Client: The target is the CutA divalent cation tolerance homolog from Strongyloidea: ITPQSAIYHLLYFLGLLAMASAARSALTAAGNIRVVYVTAPSKEVAVKIAKAVVERKVAACVNIIPGVTSVYEWQGELHEDPEVVMIIKTREALVEDLHKVVMENHTYDVPAFVSLATDAVSFPYAQWLLEQTGGAKTDTSSGQHSET

The starting nanobody, numbered sequentially along its chain, is: QVQLVESGGGLVQAGGSLRLSCAASGRNVSTAHKGWFRQAPGKEREFVAAISGIRGRLYYADSVKGRFTISRDNAKNTVYLQMNSLKPEDTAVYYCAAYHSRYNGLEDESKYKYWGQGTQVTVSS

The predicted pose of the binder on its target:
């Protein structure tokens, strides 16, 4: 292996890293942005939760979708319940804190809470989302949610 | 199936206290929502108190808030109703009831699938 060959491999590798970085930058917020699916019994409960998570900055936005019928089996019994769906947008690092705030304000014993990774998010929306969640307040764990 | 057995009812003077017990047995009883309802003679059955199965949230009728306390012992699958400062209007048959759900509605009698036989509470003036 010649020194010239080693330099060529290094430059090629750095180019791949630069291309990966640039592509990641164009779609970057997608890697750490989550869409969280939550159900609630009524618009009133959903709005209470939505205000709480936005005020605490653990979410940037909540969409509330009425007119949902949930069909499921629970502990051997079939259920058919009217609900509303909440679509919550936040960053990956805040999903656990978001869950805590949802549970504090939710009336269900076991609400649906499903975090979905995103493939791509438009850059202006992702930037706004990260700005809205950049000052999130956590519980008593010293304001850092990534401890231990 | 779920079976519920109440105990602890009786005669007590106004201002007195009683503790009702509800022993639960059967499948998934520890995660079932459990509640107390009561029915006075000639009246509709009404909600008293409930505890949710998983989170253990407590629900009380306005008429008993501050006087009654619901609690549970999961090791014994038993739910308790501590009734303090009893009044003659608390006289009723008290029923333990349960149902399985991941949702709320614990104040809604129509959700409850399993019922005990009831225990009489009589509060004398």
């Amino acid at each position: 292996i010649t020194p010239q060959s080693a330099i060529y491999h290094l430059l090629y590798f750095l180019g791949l890293l630069a291309m990966a970085s640039a592509a990641r930058s164009a779609l970057t917020a997608a890697g750490n942005i989550r869409v969280v699916y939550v159900t609630a019994p009524s618009k009133e409960v959903a709005v209470k939760i939505a205000k709480a998570v936005v005020e605490r900055k653990v979410a940037a936005c909540v969409n509330i979708i009425p007119g949902v019928t949930s069909v499921y089996e629970w502990q051997g019994e079939l259920h058919e319940d009217p609900e509303v769906v909440m679509i919550i947008k936040t960053r990956e690092a805040l999903v656990e804190d978001l869950h805590k705030v949802v549970m504090e304000n939710h009336t269900y014993d076991v609400p649906a809470f499903v975090s979905l990774a995103t493939d791509a998010v438009s850059f202006p929306y992702a930037q706004w989302l990260l700005e809205q969640t950049g000052g999130a307040k956590t519980d008593t764990s010293s304001g850092q949610h990534s401890e231990t | 199936q779920v079976q519920l057995v109440e105990s602890g009812g009786g005669l007590v003077q106004a201002g007195g206290s009683l503790r009702l017990s509800c022993a639960a047995s059967g499948r998934n009883v520890s995660t079932a929502h459990k509640g107390w309802f009561r029915q006075a003679p000639g009246k509709e059955r009404e909600f008293v108190a409930a505890i949710s199965g998983i989170r253990g949230r407590l629900y009380y009728a306005d008429s008993v808030k501050g006087r009654f306390t619901i609690s549970r012992d999961n090791a014994k699958n038993t739910v308790y109703l501590q009734m303090n400062s009893l009044k003659p209007e608390d006289t009723a048959v008290y029923y333990c009831a349960a149902y399985h759900s991941r949702y709320n509605g614990l104040e809604d009698e129509s959700k409850y699938k399993y019922w005990g036989q009831g225990t009489q509470v009589t509060v004398s003036s």

Consultant: Every structure and change in binding discussed here is computed from a predicted interface, and none is measured.

Client: What happens when the nanobody takes R to H at position 55, S to L at 101 and N to S at 104?

Consultant: This mutant is computed to be unfavorable. The substitutions fall in CDR2 and CDR3, two of the binding loops, but neither the mutant nor the starting design can be placed reliably on the target, so contacts offer no explanation. The starting design stays.

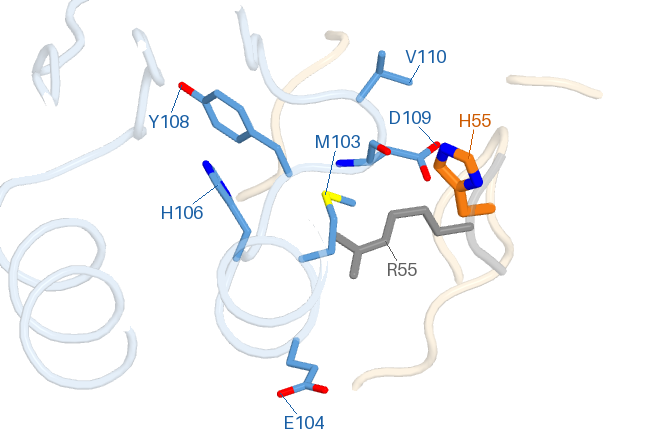
R to H at position 55 near target M103, Y108 and D109, with the old side chain gray, the new one orange and target residues blue. These views use one predicted model apiece and draw its polar contacts as dashes; the description keeps to bonds found in a majority of the models.

Client: And R to M at position 57?

Consultant: That is computed to be favorable, and it becomes the best design so far. The nanobody now has a credible position, with M57 in CDR2 resting against target D109. An uncharged side chain may fit this spot more easily than arginine, though there are no dependable earlier contacts to compare.

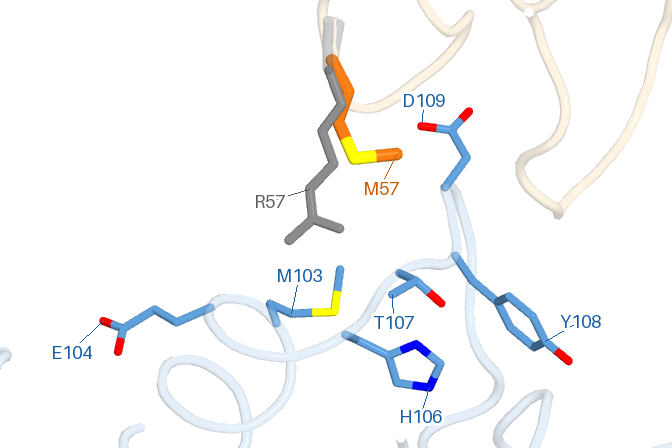
R to M at position 57, with target T107, Y108 and D109.

Client: What about G to L at position 53, R to Y at 55 and G to M at 56?

Consultant: The mutant is computed to be strongly unfavorable, and its placement becomes uncertain. In the best design so far, the backbones of binder G53 and R55 hydrogen-bond to target D109, which G56 grazes. R55 also bonds to the backbone of target M103 and Y108. Losing either the arginine or the flexible glycines could disturb this CDR2 arrangement.

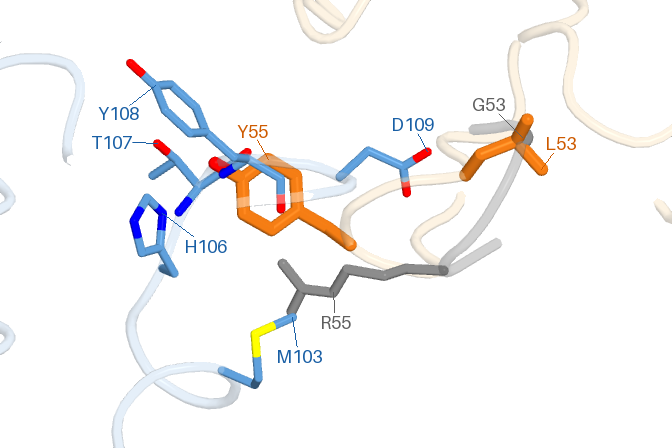
R to Y at position 55 and G to L at 53, laid onto the earlier pose beside target M103, Y108 and D109.

Client: How does S to N at position 52 fare?

Consultant: It is computed to be very unfavorable, leaving no trustworthy binding pose. Binder S52 sits against target D109 and hydrogen-bonds to it. Asparagine can donate hydrogen bonds too, so the site probably depends on serine's small size and exact reach.

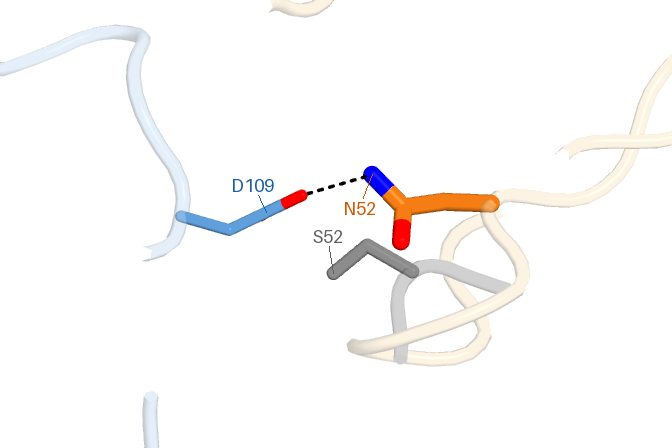
S to N at position 52, with target D109.

Client: Suppose we combine G to N at position 53, R to Y at 102 and Y to R at 103.

Consultant: Together they are computed to be unfavorable, and the predicted complex turns unreliable. Binder R102, in CDR3, lies against target Y72, W74 and V110 and bonds to the backbone of D109 and V110. Binder Y103 hydrogen-bonds to target Y72 and E83. With G53 also replaced beside target D109, blame cannot be assigned.

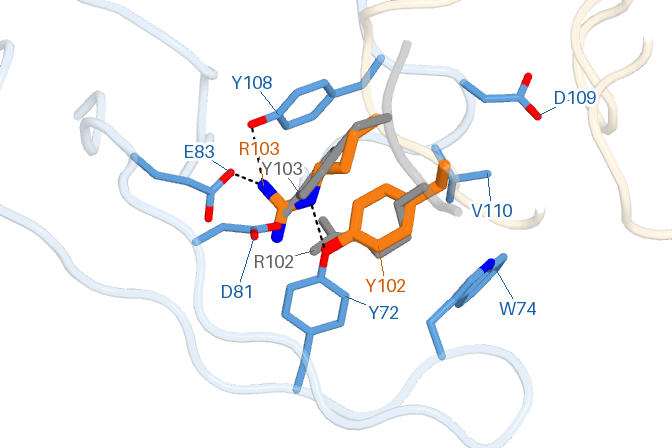
R to Y at position 102 and Y to R at 103, with target Y72, W74, E83 and V110.

Client: What of N to L at position 28, M to I at 57 and Y to H at 103?

Consultant: This mutant is computed to be favorable and takes over as the best design so far. Binder H103 keeps tyrosine's neighbors but hydrogen-bonds to target Y72 and D81 instead of Y72 and E83. L28, in CDR1, touches target Q75 as asparagine does, while I57 only brushes T107 and Y108. Binder I54 gains contact with target W74, and binder N104 with Y108. No single substitution can take the credit.

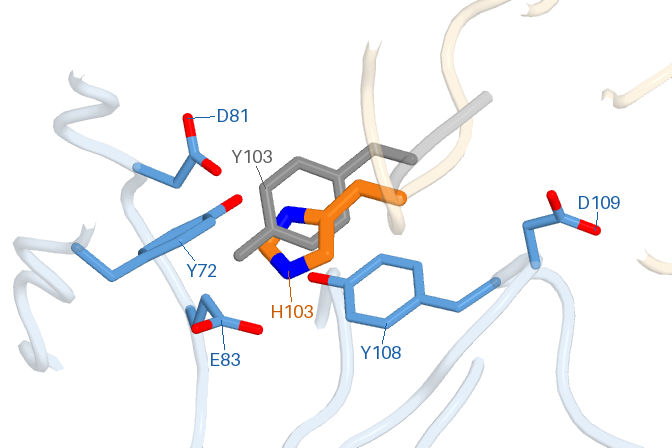
Y to H at position 103, with target Y72, D81, E83 and Y108.

Client: Then H to K at position 103?

Consultant: Lysine is computed to be favorable and is carried forward. It gives up histidine's hydrogen bonds but forms a salt bridge with target D81 and still lies along Y108. Binder R102 gains a salt bridge with target E83 and a hydrogen bond to Y72, while binder I54 loses its packing against D109. Pairing these positive side chains with the acidic patch plausibly explains the gain.

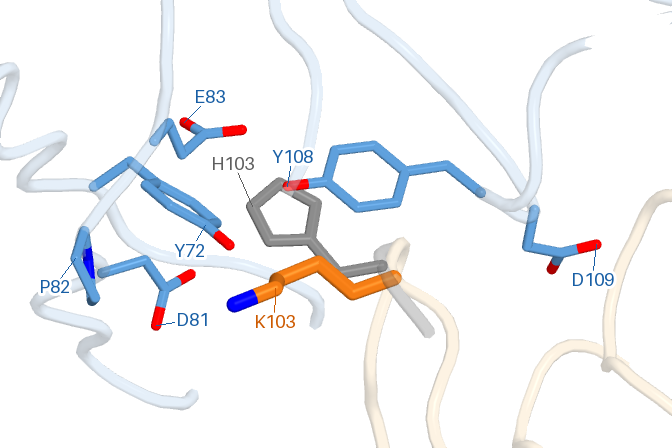
H to K at position 103, with target Y72, D81, E83 and Y108.

Client: What does S to K at position 101 do?

Consultant: It is computed to be highly unfavorable, with no dependable placement. Binder S101 hydrogen-bonds to target W74 through its backbone. Lysine has the same backbone atoms, so its long side chain may crowd the site or shift CDR3.

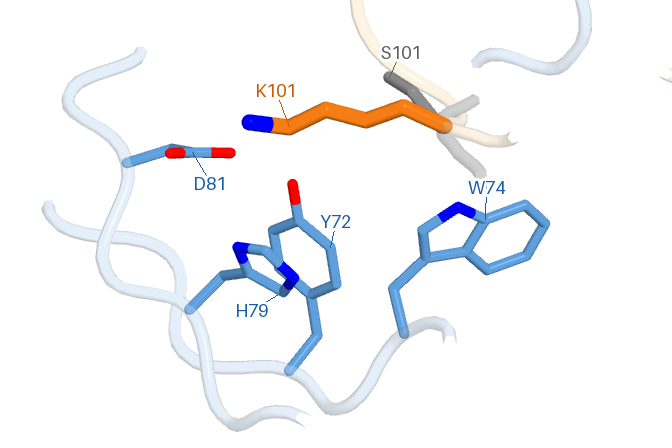
S to K at position 101, with target W74, H79 and D81.

Client: And L back to N at position 28?

Consultant: The change is computed to be roughly neutral, and L28 stays. Both side chains rest against target Q75, which suggests that this contact cares little whether the residue is polar or hydrophobic.

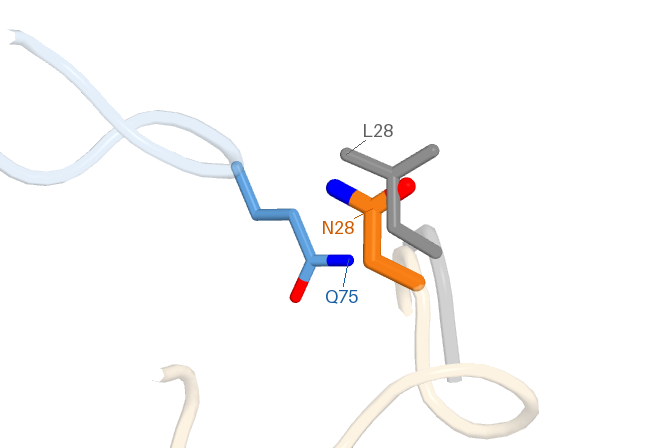
L to N at position 28, with target Q75.

Client: How about I to N at position 54, H to Y at 100 and Y to H at 114?

Consultant: The combination is computed to be unfavorable. Binder N54 adds a hydrogen bond to target D109 but loses isoleucine's contact with W74. Y100 lacks histidine's hydrogen bond to target Q75 and its contact with E77, and position 114 loses a faint touch on E77. Hydrogen bonds from binder G53, S101 and R102 also disappear, so the new bond seems poor compensation for loosening both loops.

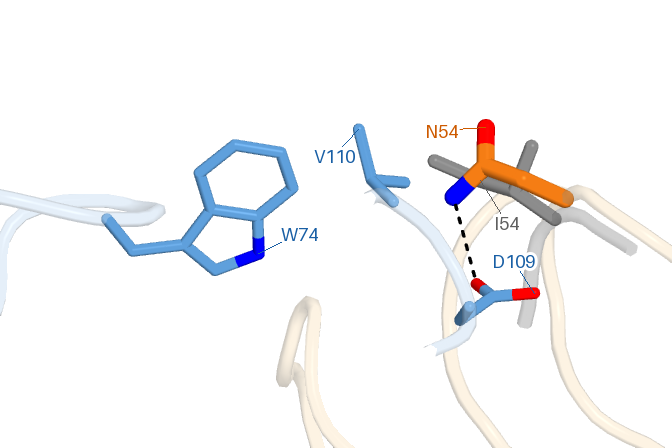
I to N at position 54, with target W74, D109 and V110.

Client: What if I to N at position 54 comes with S to F at 101 and K to Y at 103?

Consultant: That mutant is computed to be strongly unfavorable and cannot be positioned with confidence. It replaces the isoleucine against target W74 and V110, puts a bulky ring where serine meets W74, and removes the charge paired with D81. Any of these could contribute.

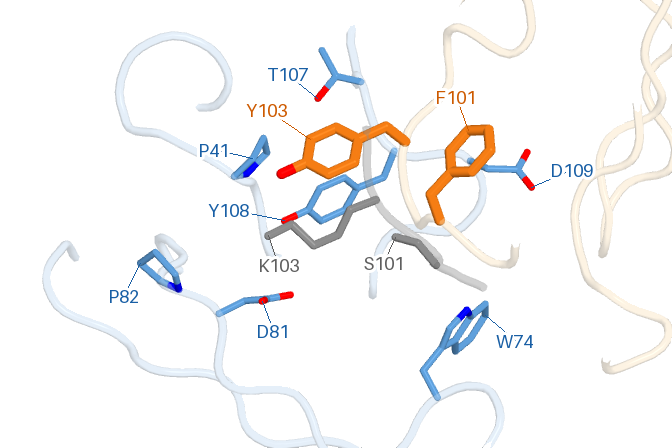
K to Y at position 103 and S to F at 101, with target W74, D81 and Y108.

Client: And S to I at position 101, K to R at 103 and Y to F at 114?

Consultant: The result is computed to be very unfavorable, with an uncertain pose. Arginine keeps the charge that faces target D81, and binder Y114 only skims E77. A branched side chain at 101, beside target W74, is a reasonable suspect, but arginine's different shape could also matter.

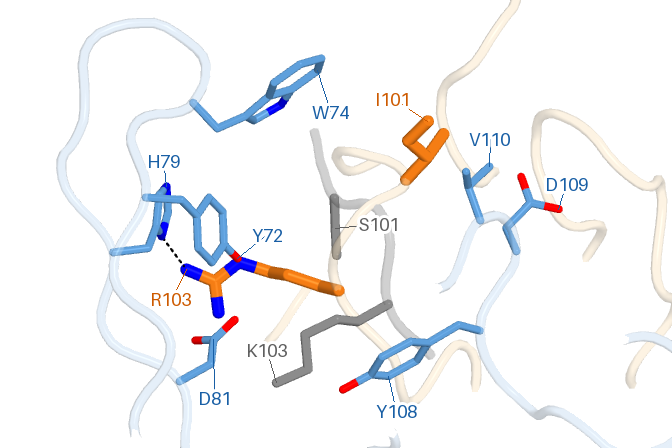
K to R at position 103 and S to I at 101, with target W74, D81 and Y108.

Client: What comes of S to D at position 52, I to L at 57 and K to F at 103?

Consultant: These are computed to be unfavorable by a wide margin, and no convincing complex emerges. Aspartate brings a negative charge to where serine bonds with target D109, inviting repulsion, and phenylalanine cannot form a salt bridge with D81. Binder I57 has only light contacts to lose, though the effects are not separable.

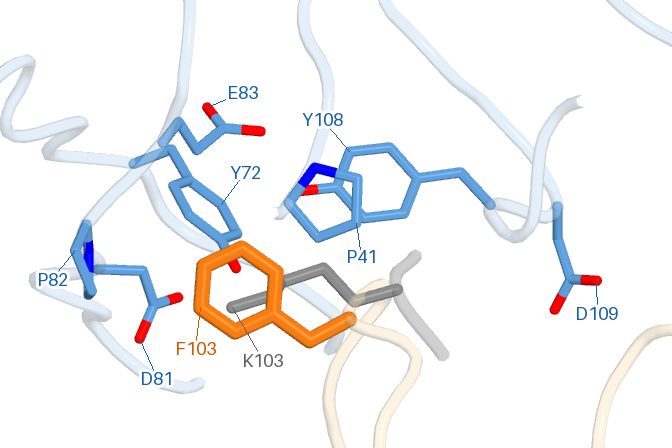
K to F at position 103, with target Y72, D81, E83 and Y108.

Client: What about Y to R at position 59, Y to R at 99 and H to R at 100?

Consultant: This mutant is computed to be favorable, making it the best design so far. Binder R100 stays against target Q75 and E77, trading histidine's hydrogen bond to Q75 for one from its backbone to H79. R59 and R99 make no lasting target contact. Binder I54 shifts its packing from target W74 to D109, and R55 loses a bond to the backbone of H106. Added positive charge may suit this acidic surface, but the contacts do not settle the cause.

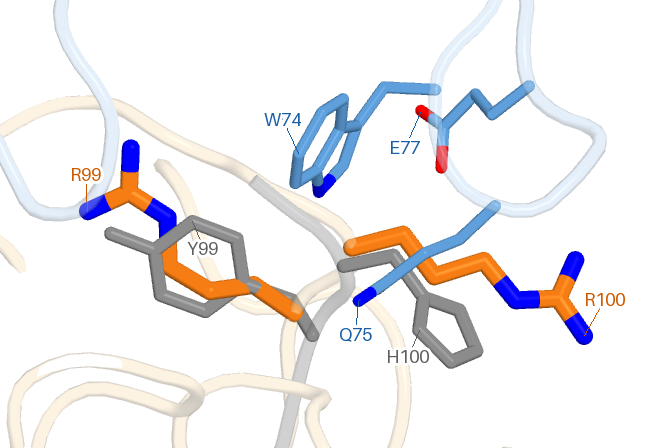
H to R at position 100 and Y to R at 99, with target W74, Q75 and E77.

Client: Consider S to P at position 52, G to L at 56 and R to H at 102.

Consultant: The set is computed to be highly unfavorable, and the placement is no longer reliable. Proline lacks the hydroxyl that serine offers target D109, and leucine adds bulk nearby. Histidine is shorter than arginine and mostly uncharged, so it probably cannot reproduce the links to target Y72 and E83.

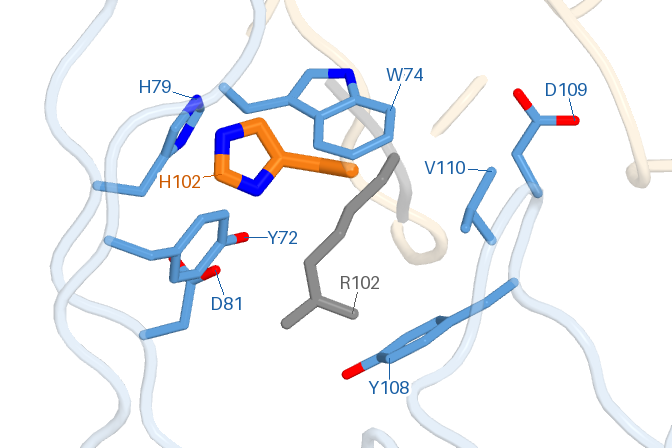
R to H at position 102, laid onto the earlier pose near target Y72, W74 and V110.

Client: And V to T at position 29, A to V at 32 and S to E at 101?

Consultant: This too is computed to be strongly unfavorable, without a credible pose. In CDR1, V29 rests on target Q75 and A32 just reaches it. Glutamate at 101 adds both size and negative charge near an acidic surface. That fits a preference for serine there, although the CDR1 substitutions may share responsibility.

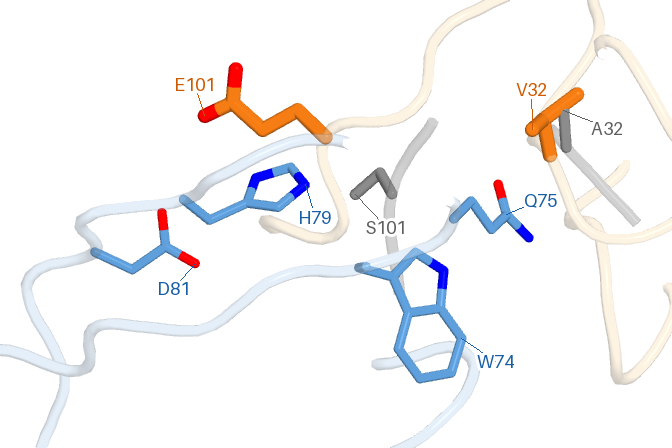
S to E at position 101 and A to V at 32, laid onto the earlier pose near target W74, Q75 and D81.

Client: What does K to Y at position 103 do alone?

Consultant: It is computed to be very unfavorable, and the nanobody loses its well-defined position. Tyrosine cannot keep lysine's salt bridge to target D81. Yet it makes hydrogen bonds here in an earlier design, so its effect apparently depends on the surrounding substitutions, in a way the contacts leave unexplained.

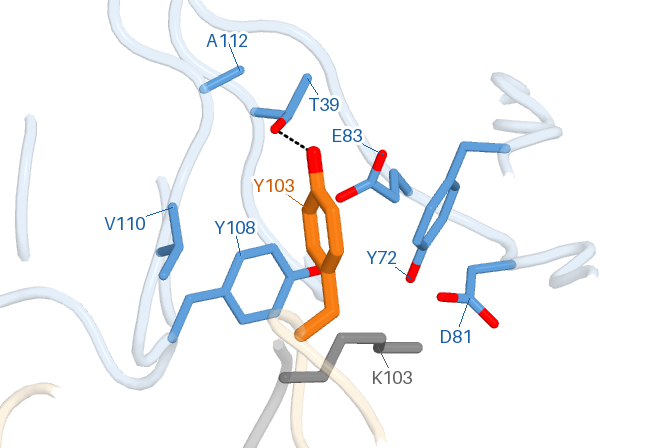
K to Y at position 103, with target Y72, D81, E83 and Y108.

Client: How do R to Y at position 55, I to Q at 57 and R to L at 100 turn out?

Consultant: They are computed to be heavily unfavorable, with no secure placement. Tyrosine is unlikely to reproduce arginine's bonds to the backbone of target M103 and Y108, and leucine removes a positive charge beside E77. Glutamine alters only a glancing contact with target T107, Y108 and D109. The individual costs are unknown.

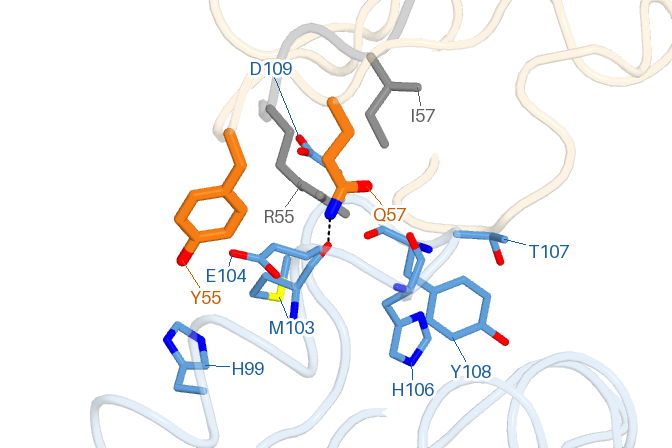
R to Y at position 55 and I to Q at 57, with target M103, T107, Y108 and D109.

Client: Where does that leave the design?

Consultant: The overall best carries L28, I57, R59, R99, R100 and K103. It is computed to be far more favorable than the start and has a confidently predicted interface. Its sequence is: QVQLVESGGGLVQAGGSLRLSCAASGRLVSTAHKGWFRQAPGKEREFVAAISGIRGILRYADSVKGRFTISRDNAKNTVYLQMNSLKPEDTAVYYCAARRSRKNGLEDESKYKYWGQGTQVTVSS

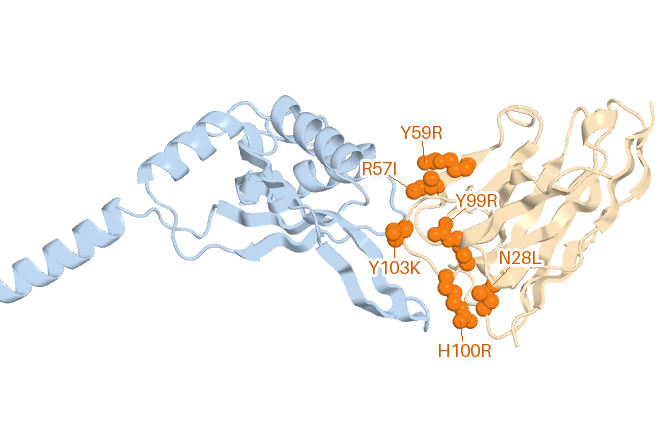
The final complex, with the target pale blue, the binder pale orange and side chains that differ from the start as orange spheres.

Client: So what does this target want from a binder?

Consultant: The predictions favor a CDR2 that surrounds target D109 with hydrogen bonds, using a small serine at 52 and the backbone of G53, I54 and R55. They also favor an uncharged residue at 57 over arginine.

In CDR3, they favor serine at 101 beside target W74, followed by well-placed positive charges: R102 spanning target Y72, W74, E83 and V110, and K103 pairing with D81. Binder N104 bonds to target T107, R100 and K113 meet E77, and V29 and T31 in CDR1 hold Q75. Position 28 accepts either leucine or asparagine.

The clearest things to avoid are asparagine at 52, lysine at 101 and, in the final setting, tyrosine at 103. Other larger residues at 101 and replacements of G53, I54, R55, G56 or R102 also look risky, but that evidence comes only from combined substitutions.